# Editing a minibinder against an IS200-like transposase

The target was a transposase IS200 like protein from Lacipirellulaceae: MTPPRQHLEPTRTTWHITFGTYGTRLHGAAAPTVDRNHNQLGSPLLDPCDWRWEADRKRMNFEPRYLTSEQRVLIEASLPDICERGGWSYRTAAAQQDHVHLLVDVETAVHGEKVRRLVKRWLTQSLNPRWPLPKGAVWWAEQGSNIAVKEEAYLNRAYRYVLRQRATAAPDEA

The starting design was a 67-residue minibinder: MFNFLKELGIDIRKLRDDEAYALFRLVAKYRREAAERSGSWRLSDDDKRAIRREFREALRELRRARQ

In silico complex, binder last:
């Protein structure tokens, strides 16, 4: 079955939002040399994202978090309600063991970074009742990606890509 | 959490992992079908009743298999 063709809405911004689980993503922007204060004494120069994530993990002393099948399915089932809570138009989402994708339309005044932050918060609220975390632990990495979708070719490629990533794909889906 | 599940008397805190998985797959299935029917992921009352019925059946099967 061919997924329905997606069209950009002229009065809204479509965002492709991605974020990882705590401790599982050790990459980020290219290594800027200006901010190296965490690694100046006695260490070789390393990718700043690697050292920042490593320092954060050591301070919190929590294992990297991978989502179970049940958690992935709950996340995918929750995201339409989360988008409604935010006043946003859900298109699709997928939860993998170490990251989440969301395609969503929002009013032009709303930036994708805010959407990503609220989605993480509200997913945490959905997950915690069944899977409470130890004090100080978190579900999500601090950073992520938010790409404003400007072209329908990219929109349709991203839409099909996210559909294939879903934990809730039916057995008869391509 | 899903408010309609509470209205159906389903407390997800009390489910085992396989039971929760079955429930969340049913919810996702019916949301996807609703979107295909009408362009909206919103569940109808018929959809909610079907989820409750199918989940109760899945629960009986899962719990019987554990005996």
């Amino acid at each position: 079955m061919t997924p329905p063709r997606q069209h950009l809405e002229p009065t809204r911004t479509t965002w492709h939002i991605t974020f990882g689980t705590y401790g599982t993503r050790l990459h980020g922007a290219a290594a800027p040399t200006v901010d190296r204060n965490h690694n100046q004494l006695g260490s070789p120069l390393l990718d700043p994202c690697d050292w920042r994530w490593e320092a954060d993990r050591k301070r919190m002393n929590f294992e990297p978090r991978y989502l179970t099948s049940e958690q992935r399915v709950l996340i995918e089932a929750s995201l339409p309600d989360i988008c409604e809570r935010g006043g946003w138009s859900y298109r699709t989402a997928a939860a993998q063991q170490d990251h989440v994708h969301l395609l969503v339309d929002v009013e032009t005044a709303v930036h994708g970074e805010k959407v990503r932050r609220l989605v993480k918060r509200w997913l945490t609220q959905s997950l915690n009742p069944r899977w409470p975390l130890p004090k100080g632990a978190v579900w999500w990495a601090e950073q992520g990606s938010n790409i404003a979708v400007k072209e329908e070719a990219y929109l349709n490629r991203a839409y099909r890509y996210v559909l294939r990533q879903r934990a809730t794909a039916a057995p008869d889906e391509a | 959490m899903f408010n309609f599940l509470k209205e159906l008397g389903i407390d997800i805190r009390k489910l085992r992992d396989d039971e929760a998985y079955a429930l969340f797959r049913l919810v996702a299935k019916y949301r996807r079908e609703a979107a295909e029917r009408s362009g909206s992921w919103r569940l109808s009352d018929d959809d909610k009743r079907a989820i409750r019925r199918e989940f109760r059946e899945a629960l009986r099967e899962l719990r019987r298999a554990r005996q």

The binder's second helix lay against the target helix running through Glu70, Val73, Leu74, Ala77, Asp81 and Glu84, and reached the target loop around Thr168. A binder loop met target Pro129 and Arg130. Below, residues numbered up to 67 are the binder's, and all higher numbers are the target's.

All structures and binding effects described here were computed, not measured.

## Round 1: Phe4 to Tyr, Lys14 to Ala

Neither Phe4, in the first helix, nor Lys14, in the following loop, touched the target consistently. The predicted effect of replacing them was negative. The variant could not be placed reliably, which the old contacts did not explain, and the starting sequence remained the working design.

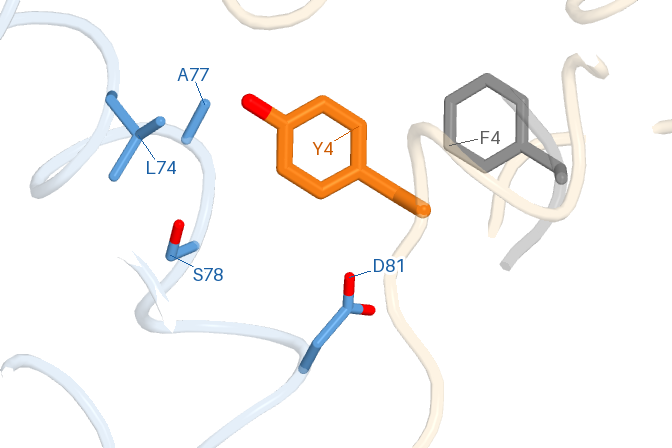
Phe4 to Tyr, overlaid on the earlier pose, with the old side chain gray, the new one orange, and target Leu74, Ala77 and Asp81 blue. Here and below, any dashes link polar atoms that lie close in one sampled model; a bond that most other predictions lack is treated as absent in the text.

## Round 2: Arg16 to Asn, Arg32 to Tyr

Loop residue Arg16 grazed target Arg130. Arg32, in the second helix, lay against Arg166, hydrogen-bonded to Thr168 and formed a salt bridge with Glu173. The pair was predicted to be deleterious and was dropped. No clear binding mode emerged, perhaps because tyrosine could not reproduce arginine's polar contacts.

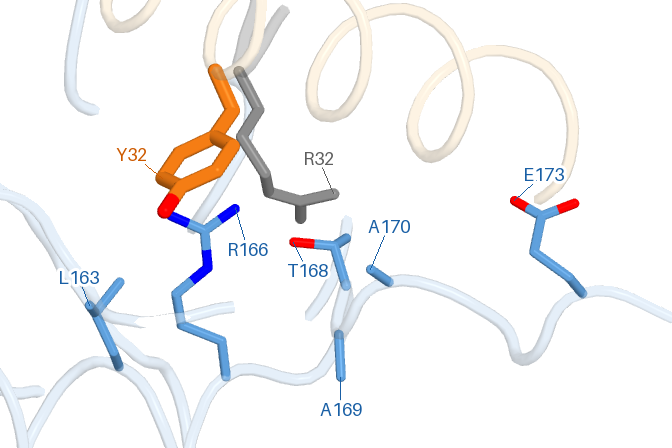
Arg32 to Tyr, with target Arg166, Thr168 and Glu173.

## Round 3: Leu5 to Arg, Arg25 to Ala

Leu5, in the first helix, had no lasting target contact, while Arg25, in the second, hydrogen-bonded to the backbone of Ala167. The modelled interface improved greatly, and both edits entered the working design.

Arg5 found no steady partner, and Ala25 only brushed Val73 and Thr168. Elsewhere, Phe4 settled against Leu74, and Phe2 and Arg31 gained backbone-mediated hydrogen bonds with Asp81 and Ala77, respectively. Phe2 left Ala77 and Ser78, and Arg32 lost its bond to the Thr168 backbone. Shortening residue 25 may have let the binder seat better, though neither edit was tested alone.

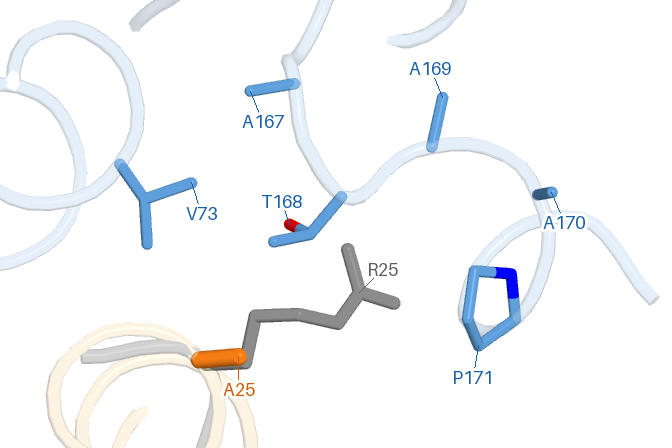
Arg25 to Ala, with target Val73, Ala167 and Thr168.

## Round 4: Ala25 to Ser, Ala28 to Glu, Arg42 to Glu

Ala25 lightly touched Val73 and Thr168, Ala28 grazed Ala77 one turn along, and loop residue Arg42 formed a salt bridge with Glu84. By the model, the variant was far less likely to bind, so it was discarded. Its placement was uncertain. Glutamate may have been crowded at position 28 and repelled by Glu84 at position 42.

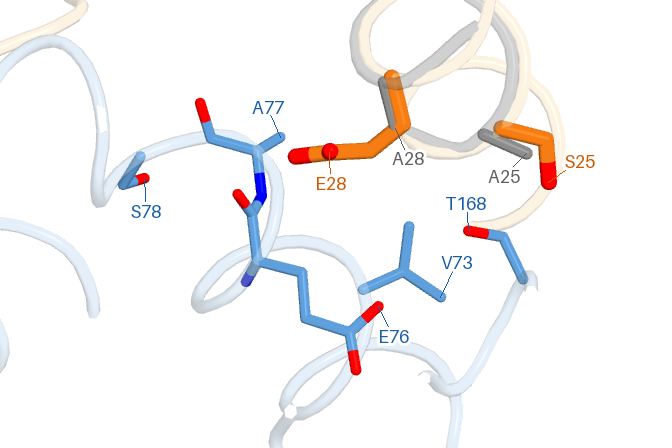
Ala28 to Glu and Ala25 to Ser, overlaid on the earlier pose, with target Val73, Glu76 and Ala77.

## Round 5: Arg31 to Leu, Arg42 to His

From the second helix, Arg31 bonded to the Ala77 backbone, rested on Pro80 and paired with Asp81, while Arg42 paired with Glu84. The predicted effect was strongly negative, and both arginines stayed. The model found no dependable arrangement, plausibly because an acidic patch had lost its positive partners and leucine's side chain cannot hydrogen-bond.

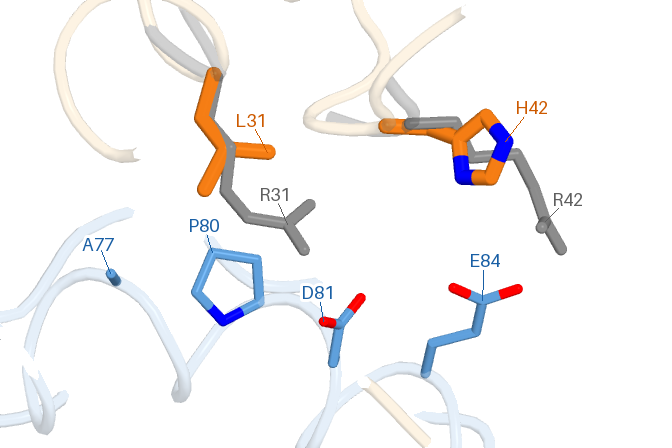
Arg31 to Leu and Arg42 to His, overlaid on the earlier pose, with target Ala77, Pro80, Asp81 and Glu84.

## Round 6: Asp17 to Met, Ala20 to Pro

Early in the second helix, Asp17 lay against like-charged Glu70 and formed a salt bridge with Arg130, which Ala20 just reached. The modelled interface deteriorated sharply, and neither edit was kept. The new contacts were unresolved, but proline lacks a backbone amide hydrogen and may have distorted the helix.

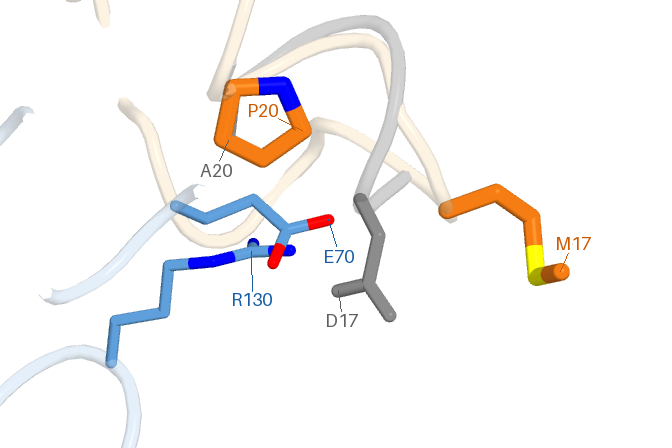
Asp17 to Met and Ala20 to Pro, with target Glu70 and Arg130.

## Round 7: Phe2 to Leu, Arg13 to Lys, Ala20 to Leu

Near the binder's N-terminus, Phe2 met Asp81 through packing and a backbone hydrogen bond. Loop residue Arg13 leaned on Pro129, and Ala20 skimmed Arg130. These edits were predicted to be highly deleterious and were set aside. With no trustworthy pose, excess bulk at position 20 was only one possible cause.

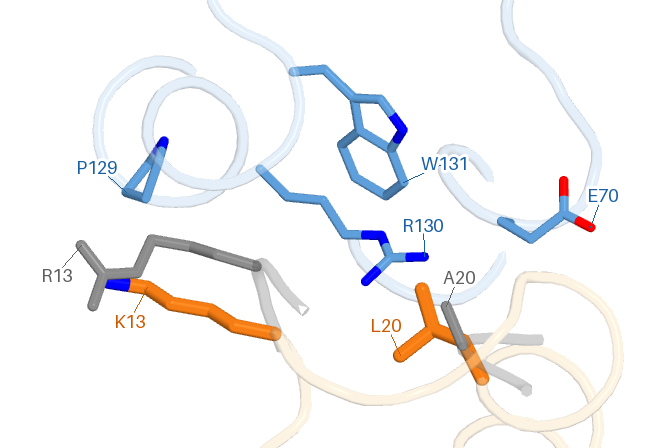
Ala20 to Leu and Arg13 to Lys, with target Glu70, Pro129 and Arg130.

## Round 8: Ala28 to Met, Arg42 to Ile

Ala28 made glancing contact with Ala77, and Arg42 complemented the charge of Glu84. Binding became much less likely in the model, leaving the working design unchanged. The variant did not dock convincingly. Isoleucine could not keep the salt bridge, and methionine may have been too long to fit between the helices.

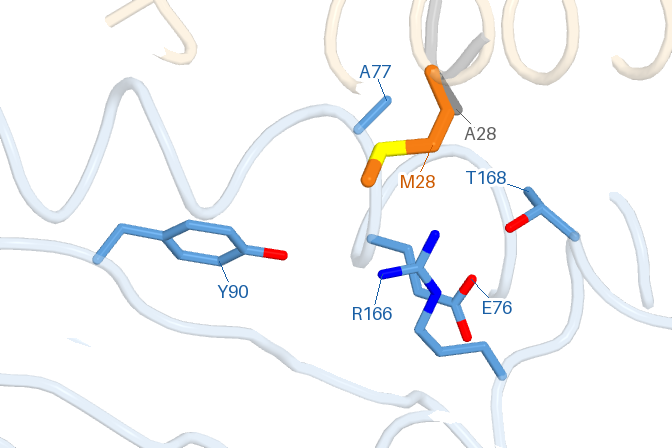
Ala28 to Met, with target Glu76, Ala77 and Thr168.

## Round 9: Ile12 to Leu, Leu15 to Ile, Ala20 to Thr

Ile12 and Leu15 held Arg130 through backbone hydrogen bonds, with Ala20 close by. The predicted effect was very negative, and all three edits were dropped. No reliable complex emerged. Isoleucine and threonine branch next to the backbone, so even these modest swaps may have reshaped the surroundings of Arg130.

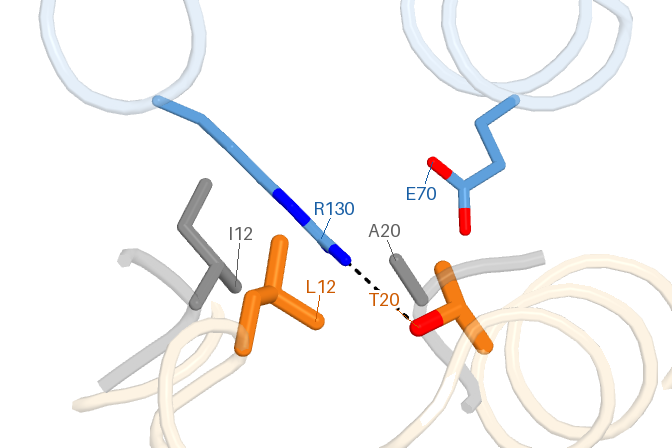
Ala20 to Thr and Ile12 to Leu, with target Glu70 and Arg130.

## Round 10: Phe24 to Met, Arg32 to Phe

Midway along the second helix, Phe24 covered Val73 and Leu74, while Arg32 sat near like-charged Arg166. The modelled interface deteriorated greatly, so the working design stood. The variant's position was unclear, but flexible methionine may have covered the hydrophobic patch less well than a flat ring.

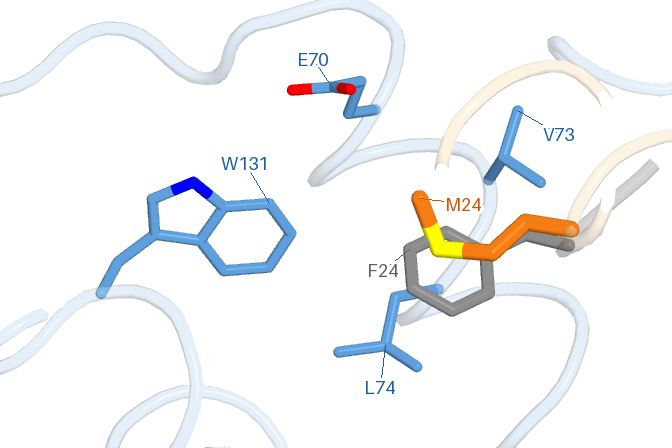
Phe24 to Met, with target Val73, Leu74 and Trp131.

## Round 11: Phe4 to Tyr, Lys14 to Ala, Glu33 to Arg

Phe4 now rested on Leu74, whereas Lys14 and second-helix Glu33 had no regular target partners. The combination was predicted to be strongly beneficial and became the working design.

Tyr4 stayed on Leu74, and neither Ala14 nor Arg33 engaged the target steadily. Met1 gained packing against Arg85, as did Ile12 against Arg130, while Arg31 lost its salt bridge with Asp81. These contacts did not readily explain the gain. Two of the edits had been unfavorable in round 1, so Arg33, the round 3 background or both presumably made the difference.

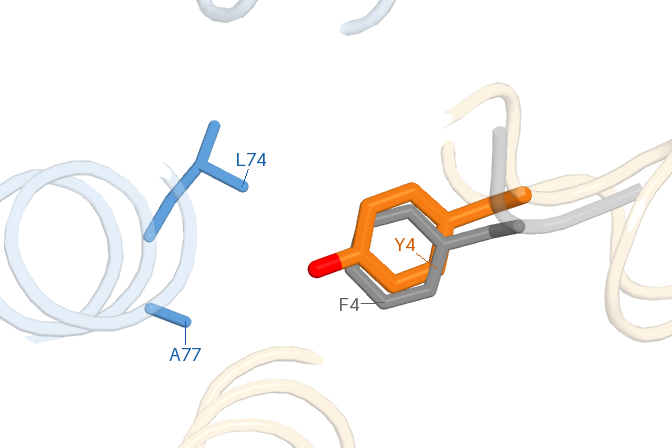
Phe4 to Tyr, with target Leu74 and Ala77.

## Round 12: Phe24 to Tyr

This edit added a hydroxyl to the ring lying on Val73 and Leu74. By the model, that alone made binding far less likely, and Phe24 was retained. No well-defined pose remained, possibly because the hydroxyl would have been buried without a hydrogen-bond partner.

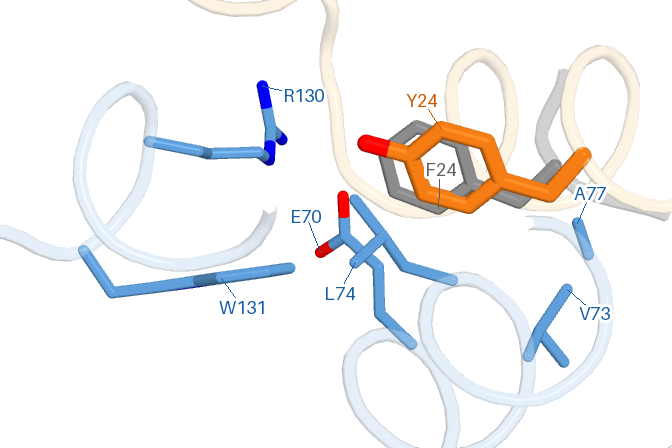
Phe24 to Tyr, with target Val73, Leu74 and Trp131.

## Round 13: Asp17 to Ser

Asp17 still paired with Arg130 while pressing against Glu70. The predicted effect was positive, and serine was carried forward. Ser17 hydrogen-bonded to Glu70, which also gained contact with Phe24. Replacing charge repulsion with a hydrogen bond apparently outweighed the lost salt bridge.

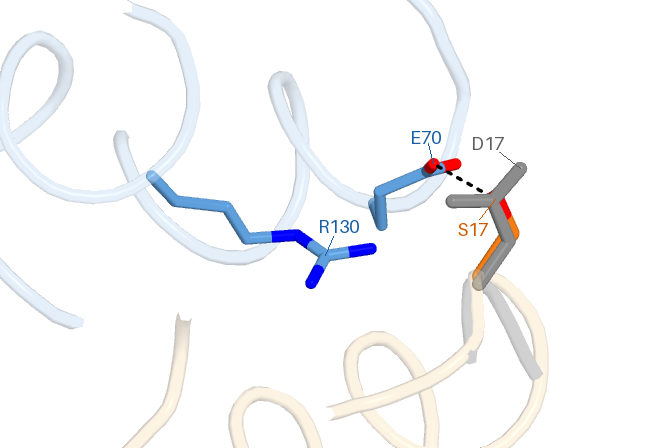
Asp17 to Ser, with target Glu70 and Arg130.

## Round 14: Tyr4 to Phe, Ser17 to Glu, Arg32 to Phe

Tyr4 touched Leu74, Ser17 bonded to Glu70, and Arg32, still near Arg166, now bonded to the Ala169 backbone and lay on Pro171. The set was predicted to be severely deleterious and was rejected. Its geometry was uncertain, but Glu17 probably restored repulsion with Glu70, and phenylalanine could not supply arginine's hydrogen bond.

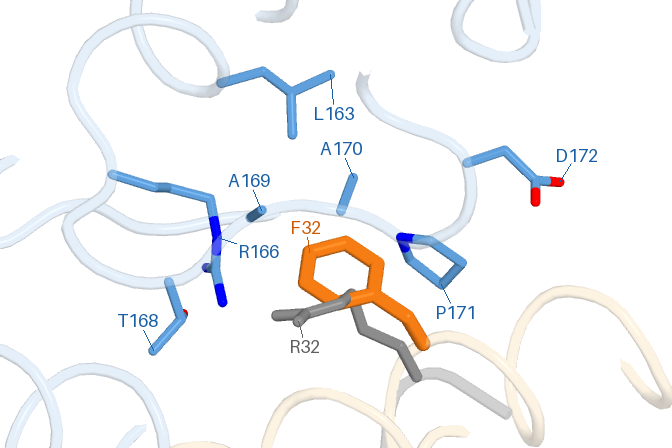
Arg32 to Phe, with target Arg166, Ala169 and Pro171.

## Round 15: Ser17 to Arg, Trp41 to Leu

Ser17 hydrogen-bonded to Glu70, and loop residue Trp41 lay across Pro80 and Tyr90. The modelled interface deteriorated badly, and both edits were discarded. The binder had no convincing placement. Arginine may have been too large despite complementing Glu70, or leucine too small to replace tryptophan.

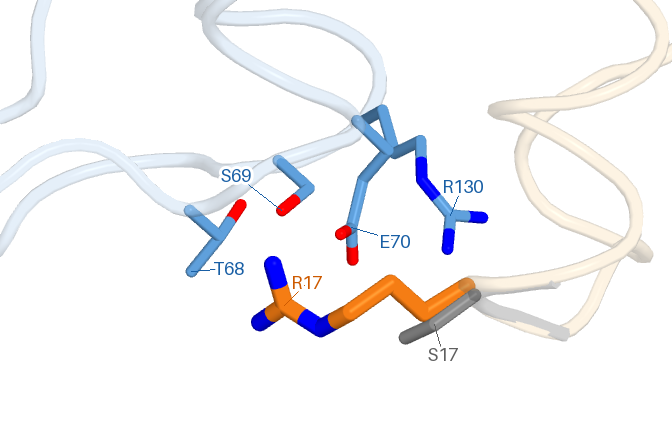
Ser17 to Arg, overlaid on the earlier pose, with target Glu70 and Arg130.

## Round 16: Arg13 to Phe, Tyr21 to Leu

Arg13 contacted Pro129, while Tyr21, in the second helix, spread over Ser69, Glu70 and Val73. A large negative effect was predicted, and neither edit was adopted. The new contacts could not be established, though losing tyrosine's broad surface was a plausible cause.

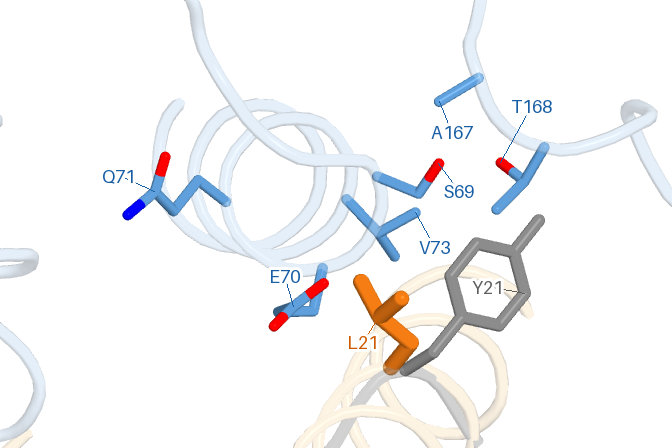
Tyr21 to Leu, with target Ser69, Glu70 and Val73.

## The final design

The best design came from round 13: MFNYRKELGIDIRALRSDEAYALFALVAKYRRRAAERSGSWRLSDDDKRAIRREFREALRELRRARQ

It carried Phe4 to Tyr, Leu5 to Arg, Lys14 to Ala, Asp17 to Ser, Arg25 to Ala and Glu33 to Arg. The model placed it confidently and rated it far more likely to bind than the start.

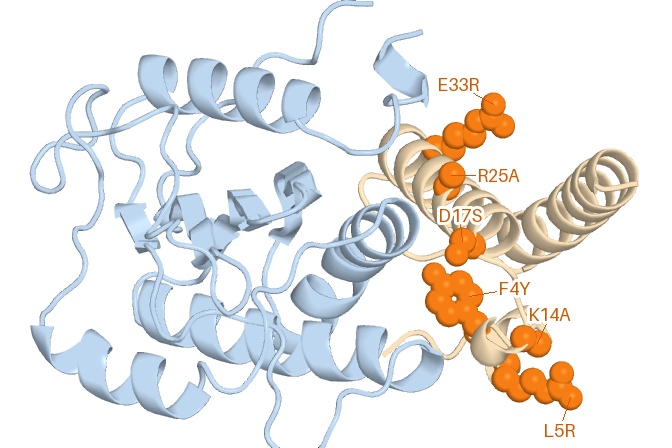
The final complex, with the target pale blue, the binder pale orange and the changed side chains as orange spheres.

## What this target wants from a binder

The predictions favor aromatic cover along the target helix: binder Tyr4 on Leu74, Tyr21 and Phe24 around Val73, and Trp41 on Pro80. They also favor a small, neutral hydrogen-bonding residue at position 17 beside Glu70, a loop whose backbone holds Arg130 at positions 12 and 15, and alanine at 20, 25 and 28. Arginine appears to suit positions 31 and 32, which bonded to the target backbone, and 42, which paired with Glu84.

The predictions argue against tyrosine at 24, charged or long side chains at 17, bulk at 20 and 28, aromatics at 32 and loss of the positive charge at 42. Only Phe24 to Tyr and Asp17 to Ser were tested alone, so the other preferences remain inferences from combined edits.